The target is an SHSP domain-containing protein from Actinomycetota: MARPVTMPMDAYEREGAFWVHLDLPGIDPDSIDLSVEQNVLTVRAERPAPDAGESEMVVAERPYGVFRRQLFLGETLDVERIEAGYATGVLTVEIPVAEEAKPRKIEISHAEERKVLAG

The starting design is a 93-residue minibinder: GLSREEVREILEELIKEYAKNDEVDEDKLRELFKNITGITINEILDILEDVAYDLGLMDYVDALSKAIVKFLKENADELGIDPNKPFFPPSNQ

This is the structural model for those sequences.
């Protein structure tokens, strides 16, 4: 029997967010557990053994049981705003960049003299 | 730098010791991260999972993975790693 495979995964940064895509075909979405601890994203999902029980398996290549994958995240991500969705057998996770990178407003101090200059 | 086989051997020793003693060998982790090039932290975690499967030690993967990441974060400056770039430890020579 071949070893169970981990969830295939793509991950990248794009336009102010970090994206993760995991192949989880045929998984009950309610079984998917996402957590972040110490900047490690952990994805856990469960697929029960085939319902065939004692029936004859002609081909049995799909892994079952508990699947788990871990991904180290940087400190620039806003992990409190993680969003996730599951569609077409793919779990997609979006993690926005933290607001620490907001543009700073540069105030020119004082003074009423500057309003004349703009005239 | 270390070959992928050398990385695998180091991780094998780490998880064996962790399973036996509940302790992470930080000197071995330091040697690992100072001597690799072109291998990301997430590749290391994947190799650890492969090693754990071969050894029947999968129950220890989650805790050891988190300990490895904690070590990286605590020693990032020494190791030349930018903790704000999660998939790309620096390729230091």
């Amino acid at each position: 029997m071949a070893r169970p495979v981990t969830m295939p995964m793509d991950a990248y940064e794009r336009e102010g967010a970090f994206w993760v895509h995991l192949d989880l075909p045929g998984i009950d979405p309610d079984s998917i557990d996402l957590s972040v601890e110490q900047n490690v994203l952990t994805v856990r999902a469960e697929r029960p053994a085939p319902d065939a029980g004692e029936s004859e398996m002609v081909v049995a290549e799909r892994p079952y049981g508990v699947f788990r994958r871990q991904l180290f995240l940087g400190e620039t991500l806003d992990v409190e705003r993680i969003e996730a969705g599951y569609a077409t057998g793919v779990l997609t996770v979006e993690i926005p960049v933290a607001e620490e990178a907001k543009p700073r407003k540069i105030e020119i101090s004082h003074a009423e003299e500057r309003k004349v200059l703009a005239g | 730098g270390l070959s992928r086989e050398e990385v695998r051997e180091i991780l094998e020793e780490l998880i064996k010791e962790y399973a036996k003693n509940d302790e992470v060998d930080e000197d071995k982790l330091r040697e690992l991260f100072k001597n690799i090039t072109g291998i990301t932290i997430n590749e290391i975690l994947d190799i650890l999972e492969d090693v754990a499967y071969d050894l029947g030690l999968m129950d220890y993967v989650d805790a050891l993975s988190k300990a490895i990441v904690k070590f990286l974060k605590e020693n990032a400056d020494e190791l030349g790693i930018d903790p704000n770039k999660p998939f790309f430890p620096p390729s230091n020579q």

The target site includes strands bearing hydrophobic residues (Met9, Phe18, Val40, Leu71, Phe72) and polar ones (Glu37, Thr42, Arg68, Gln70), along with loops around Arg3, Gln38 and Glu75. All structures and outcomes here are computed, not measured. The starting design, which has no reliable predicted placement on the target, serves as the current lead until a variant improves on it.

## Variant 1: Asp62→Glu/Pro83→Leu

Asp62→Glu/Pro83→Leu is favored by the calculation and becomes the current lead. A defined complex appears, with Leu83, in a binder loop, resting against target Phe72 and Glu75 and pairing its backbone with that of Glu75. Proline lacks an amide hydrogen, so its removal may enable this pairing. Binder Glu62, in helix 4, only grazes target Thr42, Arg68 and Gln70.

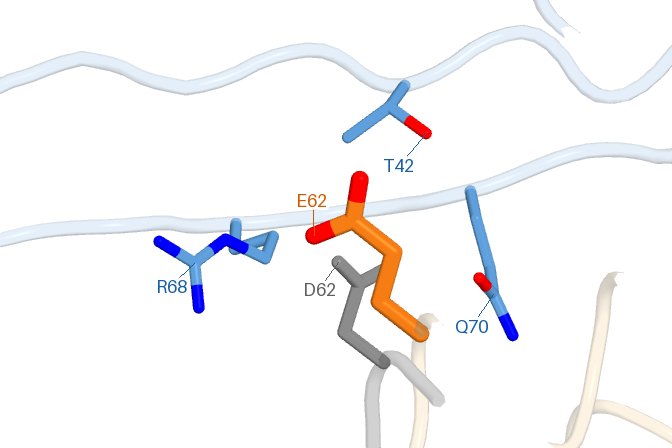
Asp62→Glu, with the old side chain gray, the new one orange, and target Thr42, Arg68 and Gln70 blue. Throughout, dashed lines are the polar contacts of just the one model drawn; the text goes by what most predictions agree on, which may be fewer bonds.

## Variant 2: Lys73→His/Leu83→Thr

The calculation disfavors Lys73→His/Leu83→Thr. Binder Lys73, in helix 4, hydrogen-bonds to target Asn39 and leans on Glu75, whereas the shorter histidine hardly reaches the surface. Binder Thr83 keeps the backbone bond but loses leucine's packing. Either loss could be responsible.

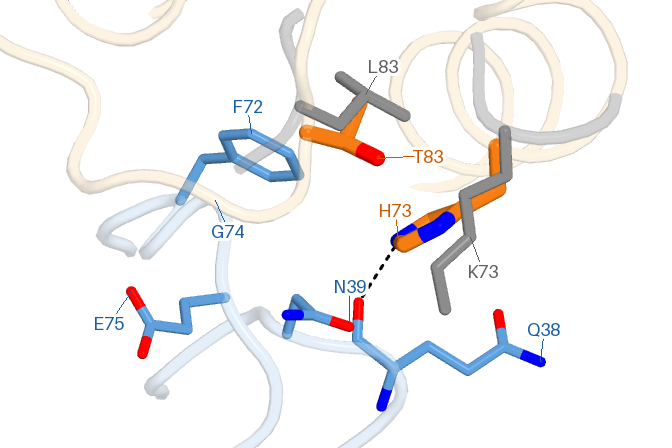
Lys73→His/Leu83→Thr with target Gln38, Asn39, Phe72 and Glu75.

## Variant 3: Ile41→Thr/Asp50→Phe/Lys66→Glu

Ile41→Thr/Asp50→Phe/Lys66→Glu is strongly disfavored, leaving no dependable complex. In the current lead, Ile41 contacts target Phe72, while Asp50 and Lys66 form salt bridges with target Arg3 and Glu37, respectively. The mutations remove the chemistry behind each contact, and the new glutamate may repel target Glu37.

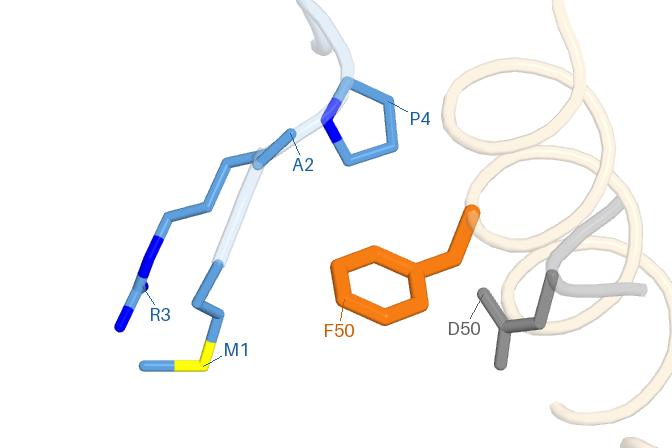
Asp50→Phe with target Met1, Ala2, Arg3 and Pro4.

## Variant 4: Leu32→Ile/Glu62→Asp

Leu32→Ile/Glu62→Asp makes little difference and is not kept. Binder position 32, in helix 2, has no consistent target contact either way. Binder Asp62 and Glu49 gain salt bridges to target Arg68, while some polar links to target Arg3, Asn39 and Gln70 disappear. Since aspartate can return harmlessly, the earlier gain probably owes more to Pro83→Leu.

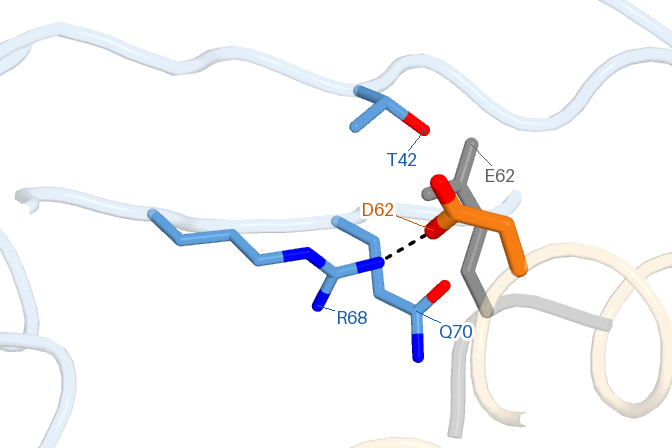
Glu62→Asp with target Thr42, Arg68 and Gln70.

## Variant 5: Leu45→Ile/Leu83→Ser

The calculation heavily disfavors Leu45→Ile/Leu83→Ser and can no longer place the binder reliably. Serine is unlikely to reproduce leucine's packing against target Phe72. Binder Leu45 only brushes target Gln70 and Phe72, but β-branched isoleucine may fit helix 3 less well. The two effects cannot be separated.

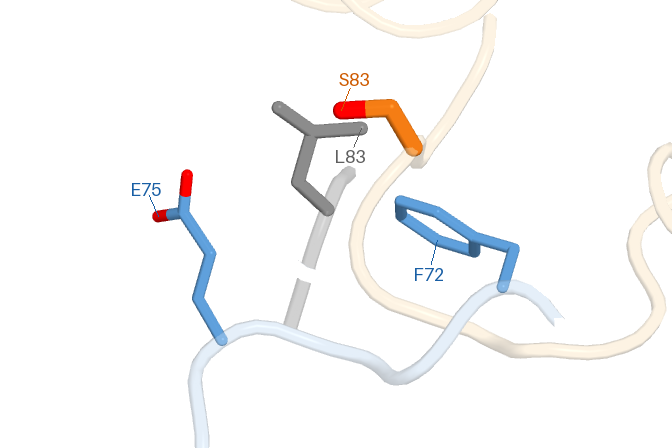
Leu83→Ser with target Phe72 and Glu75.

## Variant 6: Asn42→Gly/Glu49→His/Phe88→Arg

Asn42→Gly/Glu49→His/Phe88→Arg is sharply disfavored, with no trustworthy complex. In the current lead, Asn42 hydrogen-bonds to the backbone of target Phe72, and Glu49 engages target Arg3 and Gln70. Losing these side chains may hurt, and glycine could also loosen helix 3. Binder Phe88 has no persistent contact to lose.

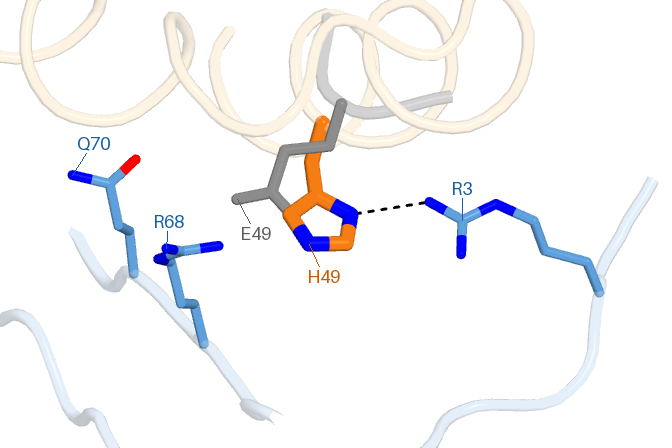
Glu49→His with target Arg3, Arg68 and Gln70.

## Variant 7: Glu62→Trp/Leu83→Gln

The calculation is indifferent to Glu62→Trp/Leu83→Gln, so the current lead stays. The tryptophan spreads across target Thr42, Val43, Arg68 and Gln70, while the glutamine retains only a faint touch on target Glu75. Binder Lys73 gains a salt bridge to that glutamate. Gains along helix 4 may offset the loop's losses.

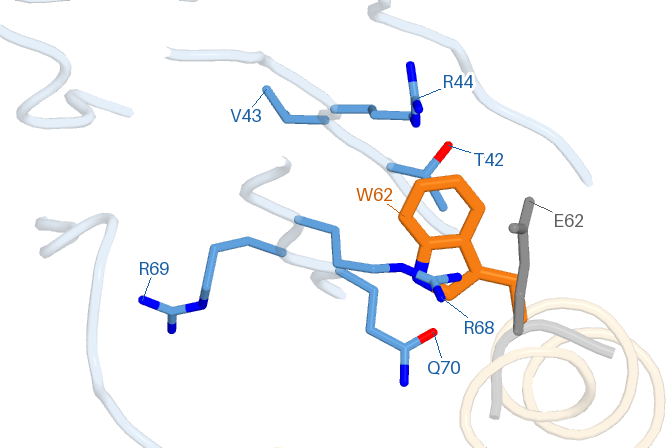
Glu62→Trp with target Thr42, Val43, Arg68 and Gln70.

## Variant 8: Asp54→Ile/Pro86→Ser

Asp54→Ile/Pro86→Ser comes out about level and is set aside. Either residue at binder position 54 merely skims target Met1, and the serine loses proline's marginal contact with target Leu73. Both positions seem peripheral in this complex.

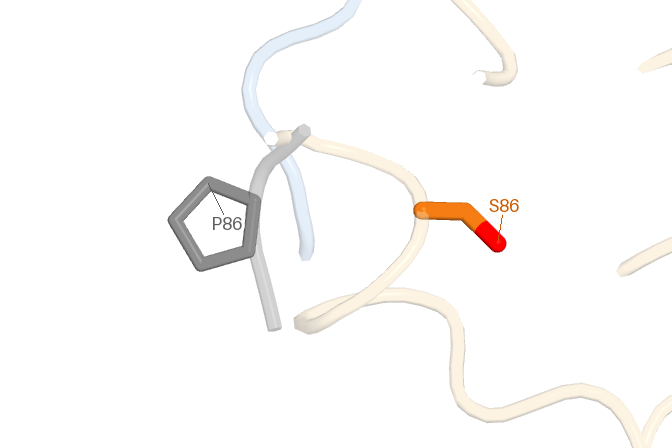
Pro86→Ser, with the old binder laid onto the new pose and no target residue near enough to draw.

## Variant 9: Glu49→Leu/Lys66→Ile/Asn84→Ser

The calculation favors Glu49→Leu/Lys66→Ile/Asn84→Ser, and all three mutations enter the current lead. Binder Ile66 gives up the salt bridge to target Glu37 but extends its packing to hydrophobic Val40. Where binder Asn84 simply rests on target Thr76, serine makes backbone hydrogen bonds with target Glu75 and Thr76. Binder Leu49 loses glutamate's links to target Arg3 and Gln70. The added packing and backbone pairing plausibly outweigh these losses.

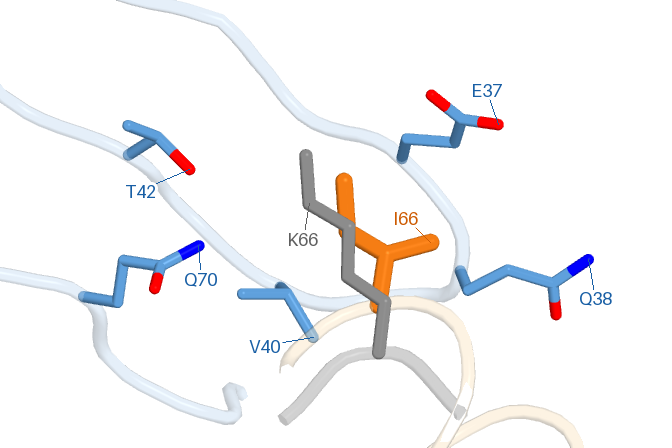
Lys66→Ile with target Glu37, Gln38 and Val40.

## Variant 10: Leu45→Tyr/Lys73→Pro/Leu83→Ala

Leu45→Tyr/Lys73→Pro/Leu83→Ala is disfavored by a wide margin, and the binder shifts. Its Tyr45 and Phe87 now meet target Phe72, but binder positions 41, 42 and 83 lose their hold on that ring. Proline removes lysine's hydrogen bonds to target Gln38 and Asn39 and may distort helix 4.

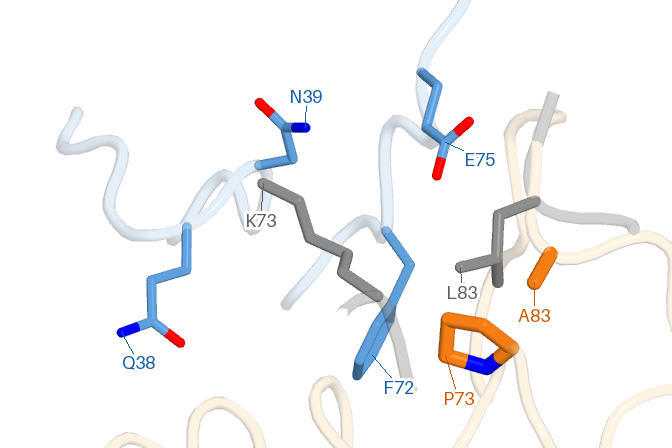
Lys73→Pro/Leu83→Ala with target Gln38, Asn39, Phe72 and Glu75.

## Variant 11: Leu83→Asp/Phe88→His

Leu83→Asp/Phe88→His is neither favored nor disfavored, and is not adopted. The aspartate still contacts target Phe72, though it sits near the like-charged Glu75. Binder Phe88 by now covers target Met9, Ala11, Phe18 and Leu71, a patch that histidine leaves. Compensation may come from binder Phe87 reaching target Leu71 and binder Lys73 forming a salt bridge with target Glu75.

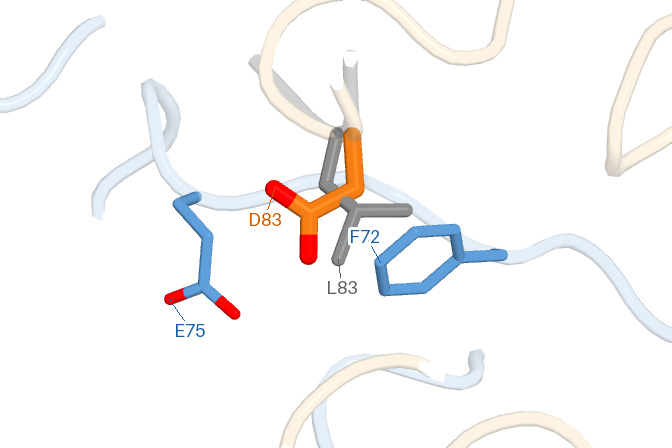
Leu83→Asp with target Phe72 and Glu75.

## Variant 12: Leu45→Phe/Ser65→Gly

Leu45→Phe/Ser65→Gly is favored by the calculation and takes over as the current lead. Where leucine scarcely reaches, the larger phenylalanine settles against target Val40, Gln70, Leu71 and Phe72, a mostly hydrophobic surface suited to an aromatic ring. Glycine forfeits serine's hydrogen bond to target Gln70 but may make room for the ring. Neither mutation is tested alone.

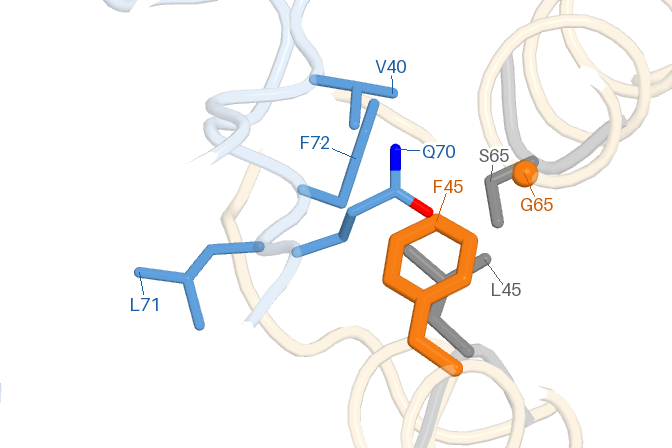
Leu45→Phe/Ser65→Gly with target Val40, Gln70, Leu71 and Phe72.

## Variant 13: Leu49→Thr/Glu62→Gln/Leu83→Gln

The calculation strongly disfavors Leu49→Thr/Glu62→Gln/Leu83→Gln. In the current lead, Leu49 lies against target Arg68 and Glu62 forms a salt bridge with it; the packing fades and the bridge disappears. Binder Gln83 keeps the backbone bond but releases target Phe72. Because that glutamine is tolerated in variant 7, the losses at target Arg68, or the combination, may matter more.

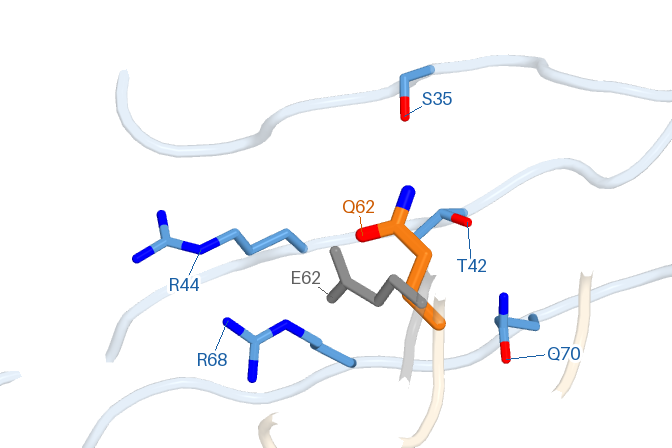
Glu62→Gln with target Thr42, Arg44, Arg68 and Gln70.

## Variant 14: Lys70→Arg/Phe87→Tyr

With Lys70→Arg/Phe87→Tyr the prediction is essentially unchanged, and the current lead stands. The arginine adds a salt bridge to target Glu37. Binder Phe87 now occupies the target's Met9, Ala11, Phe18 and Leu71 patch, but the more polar tyrosine makes no lasting contact. Gain and loss may cancel.

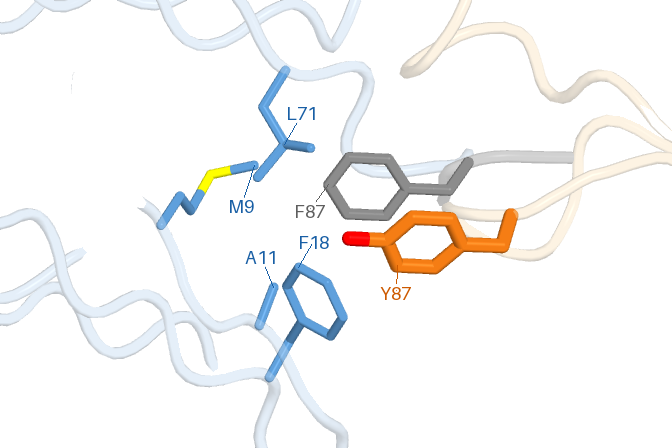
Phe87→Tyr with target Met9, Ala11, Phe18 and Leu71.

## Variant 15: Ile66→Ala/Pro86→Met

Ile66→Ala/Pro86→Met is heavily disfavored, and the binder's placement becomes uncertain. Alanine is probably too small to replace isoleucine against target Glu37, Gln38 and Val40. Binder Pro86, which now sits on target Phe18 and Leu73, may also stiffen its loop in a way that methionine cannot.

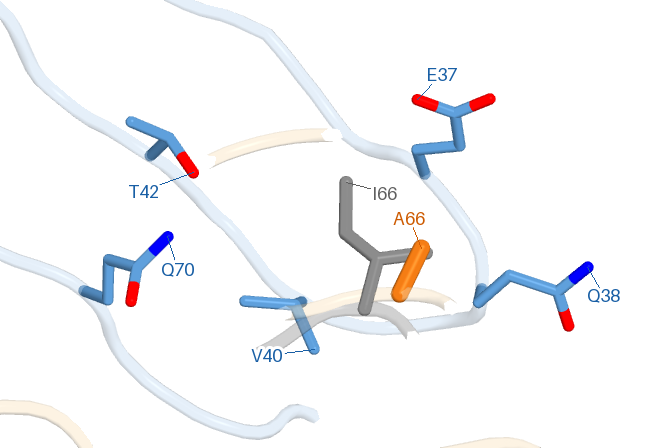
Ile66→Ala with target Glu37, Gln38 and Val40.

## Variant 16: Asn42→Gln/Glu62→Lys

The calculation disfavors Asn42→Gln/Glu62→Lys. The glutamine improves on asparagine's glancing contacts, reaching target Met9 and the backbone of Gln70. The lysine gains a hydrogen bond to target Ser35 but loses the salt bridge with Arg68. A positive charge near the target's arginines is a plausible, though unisolated, cause.

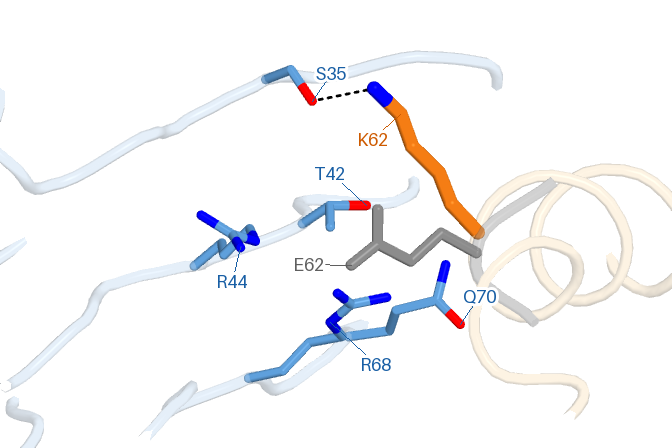
Glu62→Lys with target Ser35, Thr42, Arg44 and Arg68.

## The design and its lessons

The best design is variant 12, strongly favored over the start and with a confident predicted interface. It carries Leu45→Phe/Glu49→Leu/Asp62→Glu/Ser65→Gly/Lys66→Ile/Pro83→Leu/Asn84→Ser.

Its sequence is: GLSREEVREILEELIKEYAKNDEVDEDKLRELFKNITGITINEIFDILLDVAYDLGLMDYVEALGIAIVKFLKENADELGIDLSKPFFPPSNQ

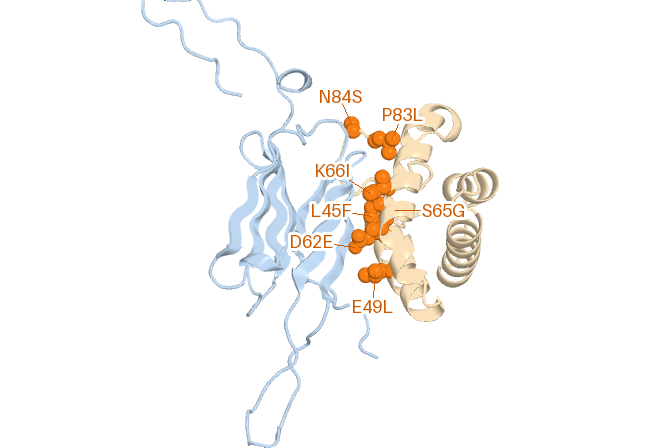
The final complex, with the target pale blue, the binder pale orange, and side chains that differ from the start as orange spheres.

The predictions favor hydrophobic coverage of target Val40, Leu71 and Phe72, supplied by binder Ile41, Phe45, Ile66 and Val69, with glycine at 65 accompanying the aromatic ring. They also favor a binder loop whose backbone at 83 and 84 pairs with target Glu75 and Thr76. Leucine at 83 adds packing, although glutamine and aspartate are tolerated in some combinations, and binder Pro86 and Phe87 extend the coverage to target Phe18.

Around this core, the favored design meets target Arg68 with leucine at 49 and an acid at 62, target Arg3 and Arg69 with aspartates from helix 3, and target Gln38 and Asn39 with lysine at 73.

Because the mutations come in groups, individual warnings are inferences. The predictions argue against alanine or glutamate at binder position 66, lysine at 62, histidine or proline at 73, glycine at 42, and giving up several contacts with target Phe72 or Arg68 at once.